The target was the ribonuclease VapC, a member of a family of RNA-cleaving toxins from toxin-antitoxin systems. Its site combined helices and neighboring loops, with a mix of nonpolar, basic and acidic side chains.

Target sequence: MSPAVFVDANVPIYAAGGDHPLKEPCSRILRSVAEDPRPFVTDSEVLQELLHRYLAVGRWELGREVIRTFAEAMHGRIEPVESEDVLTASGLADHQPGVSARDLVHTAVMQRMGTGRIISADTDFDRIEGVERLDPARIGEWQPTISIGKG

The starting design was a three-helix minibinder of 63 residues: SEAERRARLRRIARRFLRRFRRAHGASGDVSDENVDVVLDQAKELDPETLSDDELFEDLESVF

Co-folded model of the target and the binder:
Amino acid sequence: MSPAVFVDANVPIYAAGGDHPLKEPCSRILRSVAEDPRPFVTDSEVLQELLHRYLAVGRWELGREVIRTFAEAMHGRIEPVESEDVLTASGLADHQPGVSARDLVHTAVMQRMGTGRIISADTDFDRIEGVERLDPARIGEWQPTISIGKG
Amino acid sequence: SEAERRARLRRIARRFLRRFRRAHGASGDVSDENVDVVLDQAKELDPETLSDDELFEDLESVF
Repeated sequence: MSPAVFVDANVPIYAAGGDHPLKEPCSRILRSVAEDPRPFVTDSEVLQELLHRYLAVGRWELGREVIRTFAEAMHGRIEPVESEDVLTASGLADHQPGVSARDLVHTAVMQRMGTGRIISADTDFDRIEGVERLDPARIGEWQPTISIGKG
Repeated sequence: SEAERRARLRRIARRFLRRFRRAHGASGDVSDENVDVVLDQAKELDPETLSDDELFEDLESVF
């Protein structure tokens, strides 16, 4: 039984966005999630980030659809953020200079879930001890290491 | 300097947001929080190797 892999908010954003080099690899990731979400995990803070980002850029019509389809694809794999996760994140902040509060919360959820890998274009995760970032641009290198069928 | 690179990125992101939000029917001034959101999504941008226009176009392609 392989540990799940965390899916960051930038994945659905790139998949839904314009003609960006990360659009196709992120679309492939989301297709894999939709086929079988069991190898993947995310958290409710990712959903909040989607809400925040699409409202901020003025594309709420698209954002509503992105959130709905991502939540459907991740059905059963969206972890709540508990107050304990936030307290853990605050402790992590002591040793993680330059990492945003949001990314520390994801890290705390990952620790609680026992997962160490995150699919993200955000290189700040490279600074977090115990976290391995799976770069969407390199999907061909790491995707075979993830169970994408029956679990 | 790092401060100058960051100020340049924020200026370009603010210009992008003014145009992009207007094109999609959003109004009002662009806030620092809006800029933070855009730059968080596009953290892989390398201002050292890209012109202002290239940075602007990259932001347009993200959203």

All structures and binding effects described here were predicted by computation, and none was measured in an experiment. Each step tested one or more replacements in the current lead, the best design up to that point.

## Step 1: K43H

The binder's loop residue Lys43 formed salt bridges with target Asp103, Asp122 and Asp124, while lying near the positive Arg102. With K43H, this binder was predicted to bind more tightly, and it became the current lead. His43 made no steady contact, but binder Glu44 gained a salt bridge to target Arg53. That pairing, or relief of the repulsion from Arg102, may have outweighed the lost bridges.

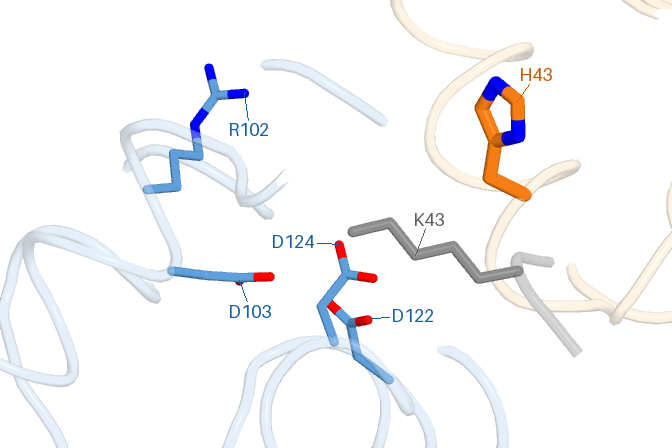
K43H beside target Arg102, Asp103, Asp122 and Asp124, with the old side chain gray, the new one orange and target residues blue. These views use one predicted model apiece and draw its polar contacts as dashes; the description keeps to bonds found in a majority of the models.

## Step 2: R21F

Arg21, in binder helix 1, hydrogen-bonded to the backbone of target Ala56 and rested against Val57. With R21F, the modelled binder appeared to bind far less tightly, so Arg21 stayed. No reliable binding arrangement emerged. A phenyl ring cannot donate that hydrogen bond, and its rigid bulk may also have fitted poorly.

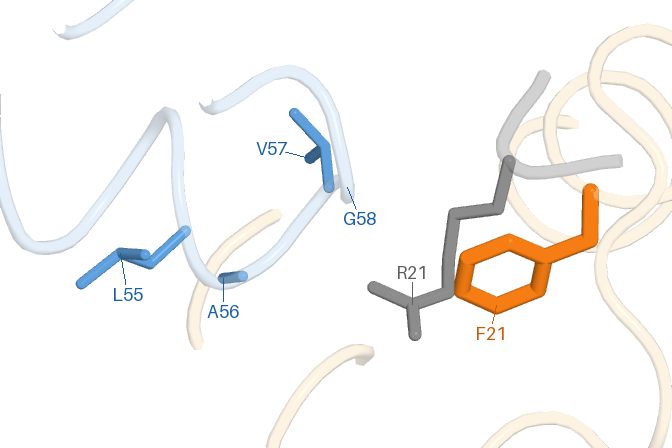
R21F with target Leu55, Ala56, Val57 and Gly58.

## Step 3: S61A

Ser61, in binder helix 3, shared a backbone-to-backbone hydrogen bond with target Gly18. In predicted binding, the S61A variant was essentially unchanged, and the current lead kept serine. Ala61 made the same bond, although binder Phe63 lost its packing against target Ile13. The hydroxyl was probably dispensable because the bond used only main-chain atoms.

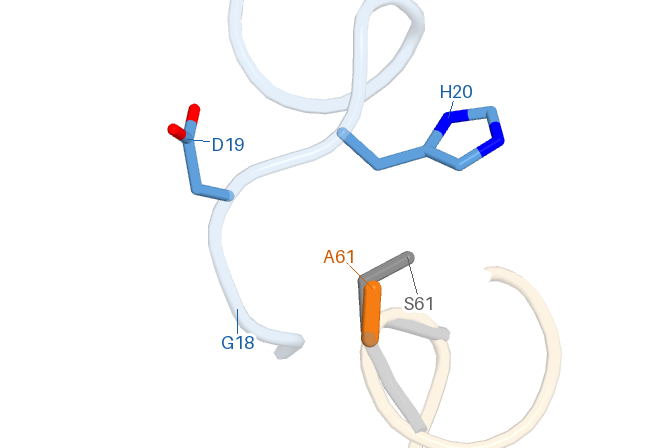
S61A with target Gly18, Asp19 and His20.

## Step 4: V62L

Val62, in binder helix 3, sat against target Tyr14. Placed in the current lead, V62L seemed strongly unfavorable to computed binding and was dropped. The variant could not be placed on the target with confidence. Leucine is also nonpolar but reaches farther, which suggests that side-chain shape mattered here.

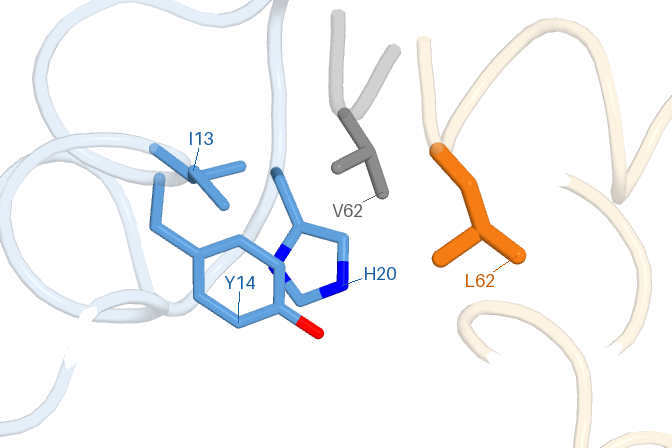
V62L with target Ile13, Tyr14 and His20.

## Step 5: H24Y/V62A/F63G

Binder His24 lay against target Arg59, and binder Val62 against target Tyr14. The binder's terminal Phe63 nestled among target Ile13, Arg53, Tyr54 and Val57, with a backbone hydrogen bond to Arg59. Once H24Y/V62A/F63G was introduced, the predicted interaction weakened greatly, and the set was discarded. No dependable complex was obtained. Stripping nonpolar surface from the binder's end was a plausible cause, though the three effects could not be separated.

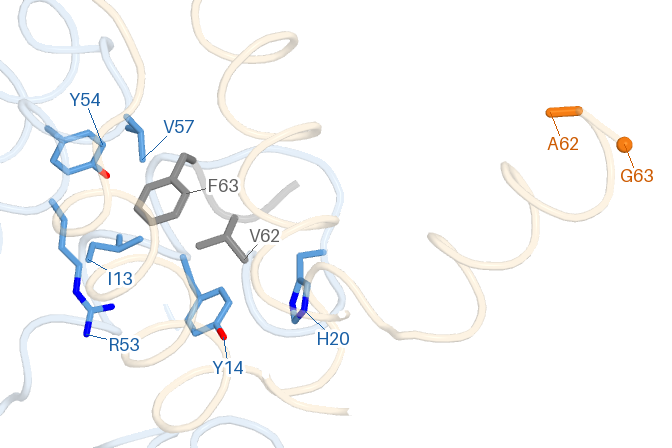
F63G and V62A laid onto the earlier design's pose, with target Ile13, Tyr14, His20, Arg53, Tyr54 and Val57.

## Step 6: A26D

Ala26, in a binder loop, only grazed target Gly58. For A26D, predicted binding was lower, so alanine remained. Asp26 grazed the same residue, and binder Glu33 gained packing against target His52. These contacts did not explain the decline.

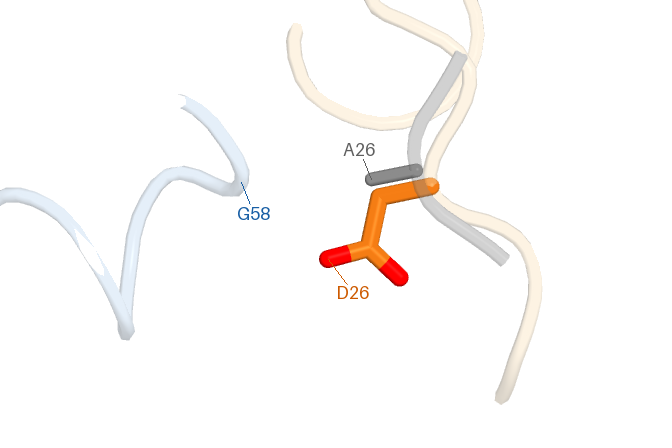
A26D with target Gly58.

## Step 7: F16V/G28P/D58F

In the binder, Phe16 of helix 1 brushed target Val57, loop residue Gly28 had no steady contact, and Asp58 of helix 3 leaned on target His20. Carrying F16V/G28P/D58F, the binder was predicted to bind much more tightly, and all three replacements entered the current lead.

Val16 and Pro28 made no lasting contact, and Phe58 only skimmed target His20. Elsewhere, binder Arg21 added a hydrogen bond to the backbone of target Leu55 and packing against Gly58, while binder Asp40 replaced Glu44 as the salt-bridge partner of target Arg53. The benefit may therefore have been indirect, perhaps through a stiffer loop or adjusted helix packing, and no single replacement could be credited.

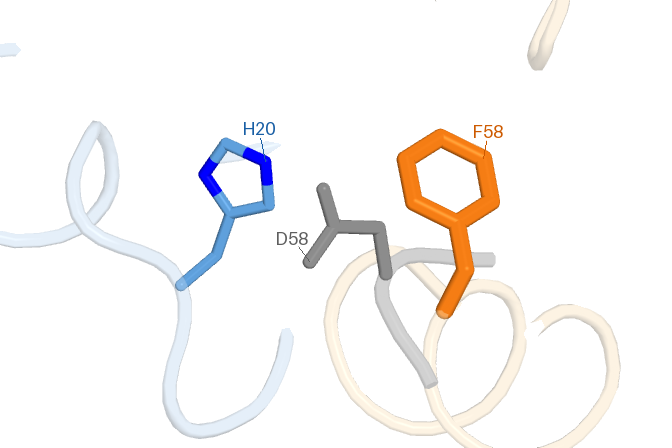
D58F with target His20.

## Step 8: S61P

Binder Ser61 still held its backbone bond to target Gly18 and also lay against His20. With S61P, the binder appeared in the prediction to bind far less tightly, and serine was retained. Its position on the target became uncertain. Unlike serine and alanine, proline lacks a backbone amide hydrogen and tends to distort helices, so it probably disturbed the main-chain pairing.

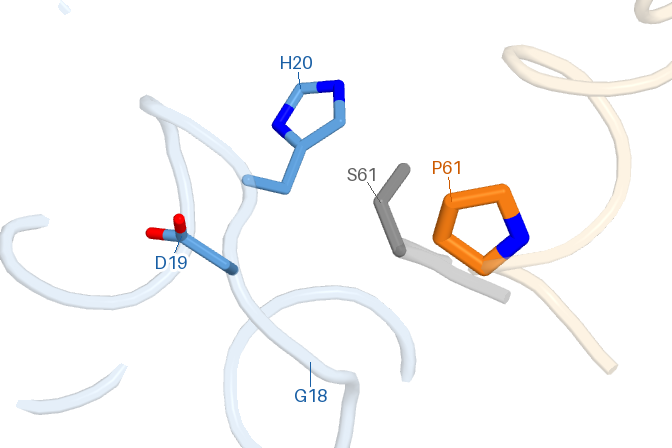
S61P laid onto the earlier design's pose, with target Gly18, Asp19 and His20.

## Step 9: H24K

His24, in binder helix 1, rested against target Arg59. In computed binding, the H24K variant was severely impaired, and it was set aside. Lys24 found no steady partner, and binder Phe20 lost its packing against target Val57. A mostly neutral ring can lie against arginine, whereas a positive lysine was likely repelled.

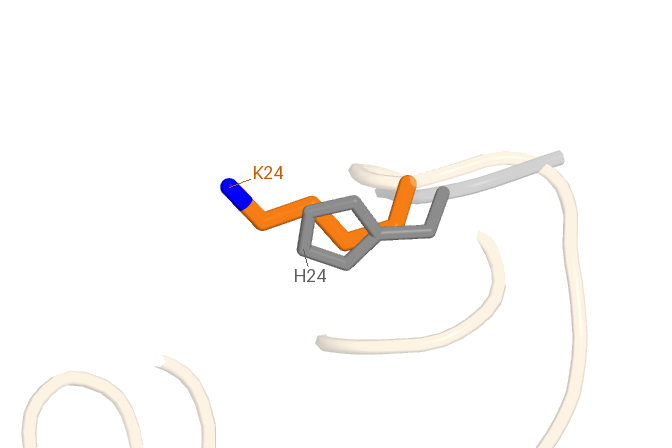
H24K with the old binder laid onto the new pose and no target residue close enough to draw.

## Step 10: F63W

Binder Phe63 occupied the space among target Ile13, Arg53, Tyr54 and Val57. In the current lead, F63W seemed highly unfavorable to predicted binding and was not kept. The modelling settled on no trustworthy arrangement. Tryptophan preserved aromatic character, but its double ring may have been too large for this space.

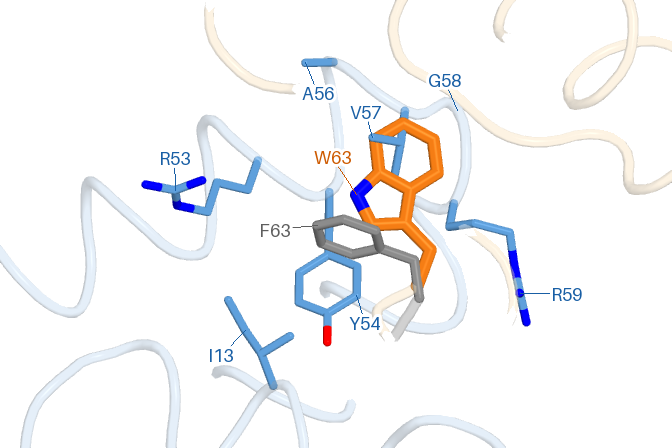
F63W laid onto the earlier design's pose, with target residues including Ile13, Arg53, Tyr54 and Val57.

## Step 11: E33P

Glu33, in binder helix 2, lay against target His52 and hydrogen-bonded to it. Once E33P was introduced, the computed interaction weakened sharply, so glutamate stayed. The binder had no well-defined placement. Proline removed the hydrogen-bonding carboxylate and may also have strained the helix.

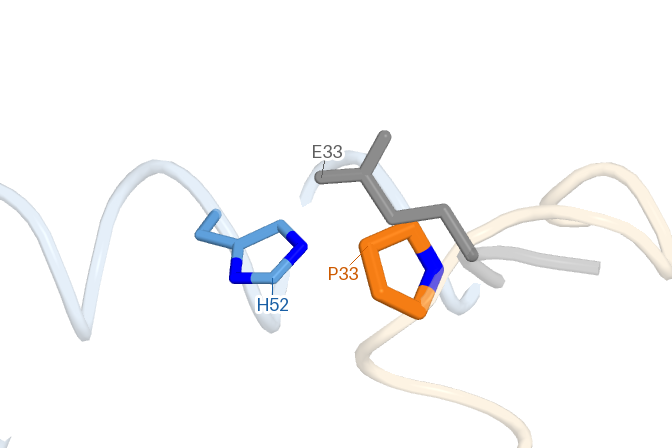
E33P laid onto the earlier design's pose, with target His52.

## Step 12: R21A/H43F/V62I

Binder Arg21 bonded to the target backbone at Leu55 and Ala56, binder His43 brushed target Asp122, and binder Val62 met target Tyr14. For R21A/H43F/V62I, modelled binding was lower, and the current lead stood.

Phe43 packed against target Asn10, Ala121 and Asp122, and Ile62 against target Ile13, Tyr14 and His20. Binder Glu44 gained hydrogen bonds to the latter two. However, Ala21 scarcely reached target Val57, and binder Asp40 lost its bridge to target Arg53. The lost polar links may have outweighed the new contacts, although no replacement was isolated.

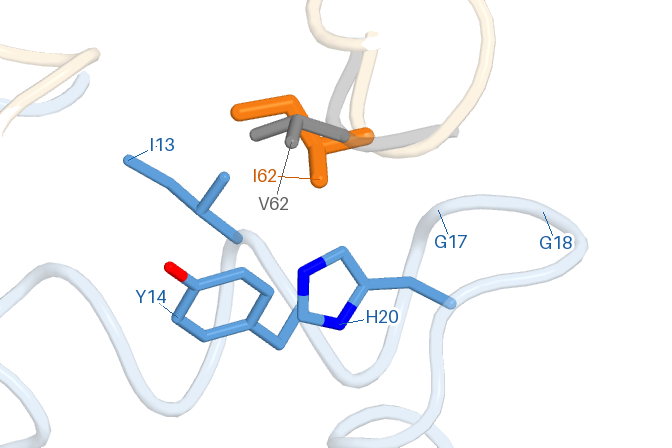
V62I with target Ile13, Tyr14, Gly17, Gly18 and His20.

## Step 13: E33D

Binder Glu33 reached from helix 2 to hydrogen-bond with target His52. The E33D binder was predicted to bind much more loosely and was not carried forward. Asp33 had no steady contact, and the binder shifted on the target. Aspartate keeps the charge but is one methylene shorter, so reach probably mattered, as proline's result had also allowed.

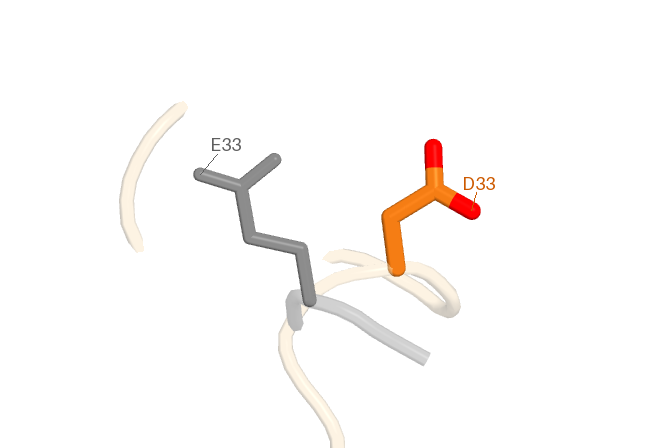
E33D with the old binder laid onto the new pose and no target residue close enough to draw.

## Step 14: N34D/E60R/F63L

Asn34 in binder helix 2 lay against target Ala56, Glu60 in binder helix 3 grazed target Gly18, and binder Phe63 filled its usual niche. With N34D/E60R/F63L, the modelled binder appeared to bind far less tightly, and the set was dropped.

Asp34 still met target Ala56, while Arg60 had no stable partner. Leu63 kept the phenylalanine's contacts except target Ile13, and binder Gln41 gained packing against target Arg53. Poorer filling or the altered charges could have contributed, but losing the Ile13 contact had cost little in step 3.

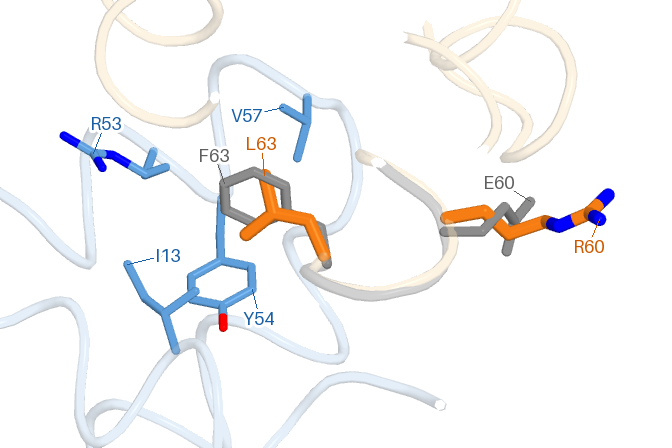
F63L and E60R with target Ile13, Arg53, Tyr54 and Val57.

## Step 15: V37Q/Q41W/V62L

In binder helix 2, Val37 packed against target His52, Arg53 and Ala56, and Gln41 hydrogen-bonded to target Arg53. Binder Val62 touched target Tyr14. In predicted binding, the V37Q/Q41W/V62L variant was greatly impaired, and it was discarded.

Gln37 retained only target His52, now with a hydrogen bond. Trp41 lay against target Arg53 and Val57, and Leu62 against target Ile13 and Tyr14. Target Arg53 lost its polar links to binder positions 40 and 41, a possible cost, although V62L alone had produced a large predicted loss in an earlier lead.

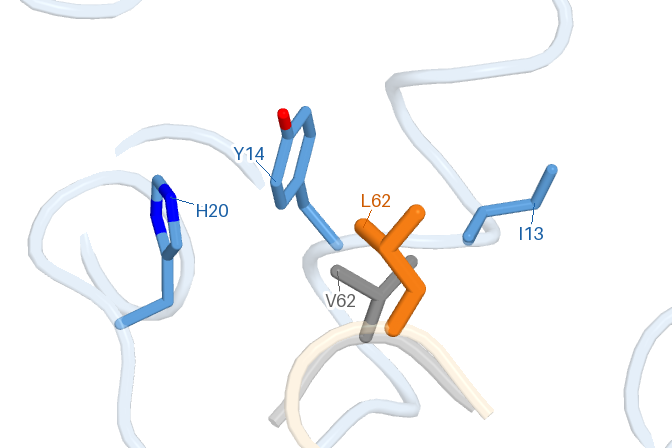
V62L with target Ile13, Tyr14 and His20.

## Step 16: Q41G/F58N/F63Q

Binder Gln41 bonded to target Arg53, binder Phe58 skimmed target His20, and binder Phe63 sat in the niche by target Tyr54. Placed in the current lead, Q41G/F58N/F63Q seemed very unfavorable to modelled binding and was rejected. Gly41 and Gln63 made only glancing contacts, Asn58 made no steady one, and binder Asp40 lost its bridge to target Arg53. Lost aromatic packing and lost polar links probably both contributed.

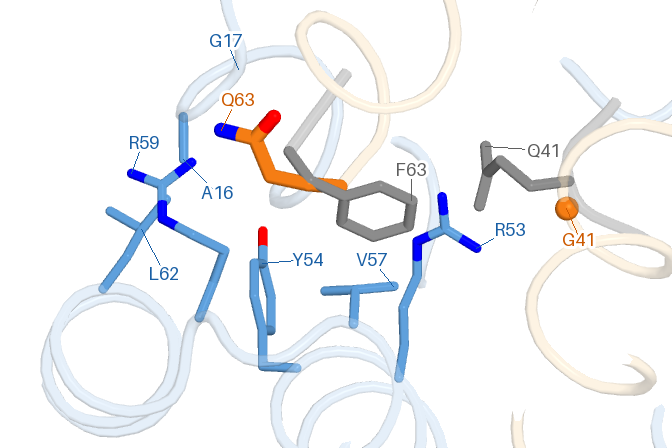
F63Q and Q41G with target residues including Arg53, Tyr54, Val57 and Arg59.

## Step 17: V62L

Binder Val62 still rested against target Tyr14, now in a lead containing the step 7 replacements. For V62L, predicted binding was again much lower, and valine stayed. As in step 4, no convincing complex emerged, suggesting that leucine's shape suited neither background.

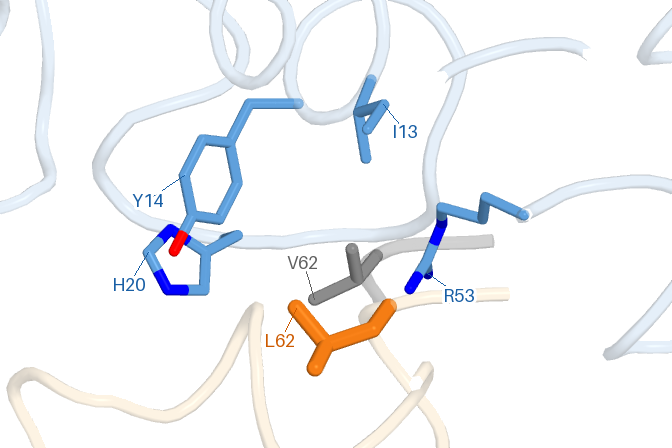
V62L with target Ile13, Tyr14, His20 and Arg53.

## Step 18: H43K

The binder's loop residue His43 only brushed target Asp122. With H43K, this binder was predicted to bind more tightly, and it became the current lead. Lys43 formed salt bridges with target Asp122 and Asp124. This reversed step 1, yet both moves were favored. Lysine no longer lay close to target Arg102, so the step 7 replacements may have let it reach the acids without the earlier repulsion.

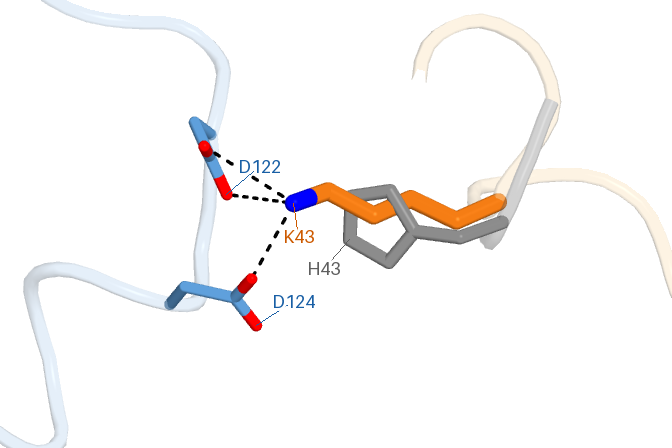
H43K with target Asp122 and Asp124.

## What the target favored

The best design came from step 18. It differed from the start by F16V/G28P/D58F and was predicted to bind far better, with a confidently modelled interface.

Final sequence: SEAERRARLRRIARRVLRRFRRAHGASPDVSDENVDVVLDQAKELDPETLSDDELFEFLESVF

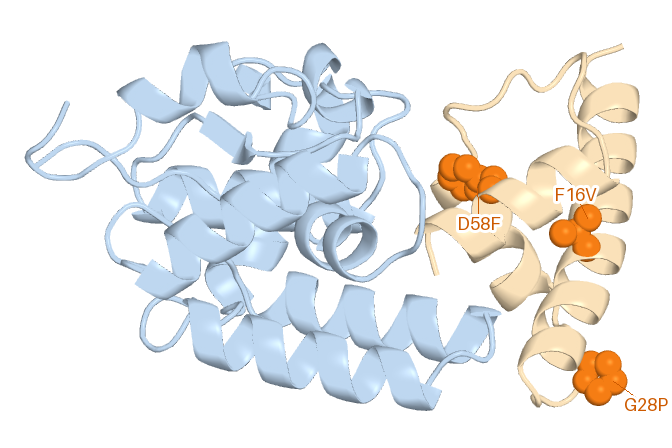
The whole final complex, with the target pale blue, the binder pale orange and side chains that differ from the start as orange spheres.

The predictions favored a binder whose first helix covered the target's Leu55 to Arg59 stretch, using nonpolar Leu17 and Phe20, Arg21 for hydrogen bonds to the target backbone, and the ring of His24. In binder helix 2, they favored the reach of Glu33 toward target His52, with compact Val37 nearby and Asp40 and Gln41 as polar partners for target Arg53, although those three were never tested singly. Binder Lys43 suited the target's acidic patch when it stayed clear of target Arg102.

At the binder's end, the predictions favored serine or alanine at 61 for the backbone bond to target Gly18, valine at 62 against target Tyr14, and phenylalanine at 63 among target Ile13, Arg53, Tyr54 and Val57. They disfavored proline at binder positions 33 and 61, phenylalanine at 21, lysine at 24 and aspartate at 26. Even the conservative E33D, V62L and F63W brought large predicted losses, so length and shape appeared to matter as well as chemical class.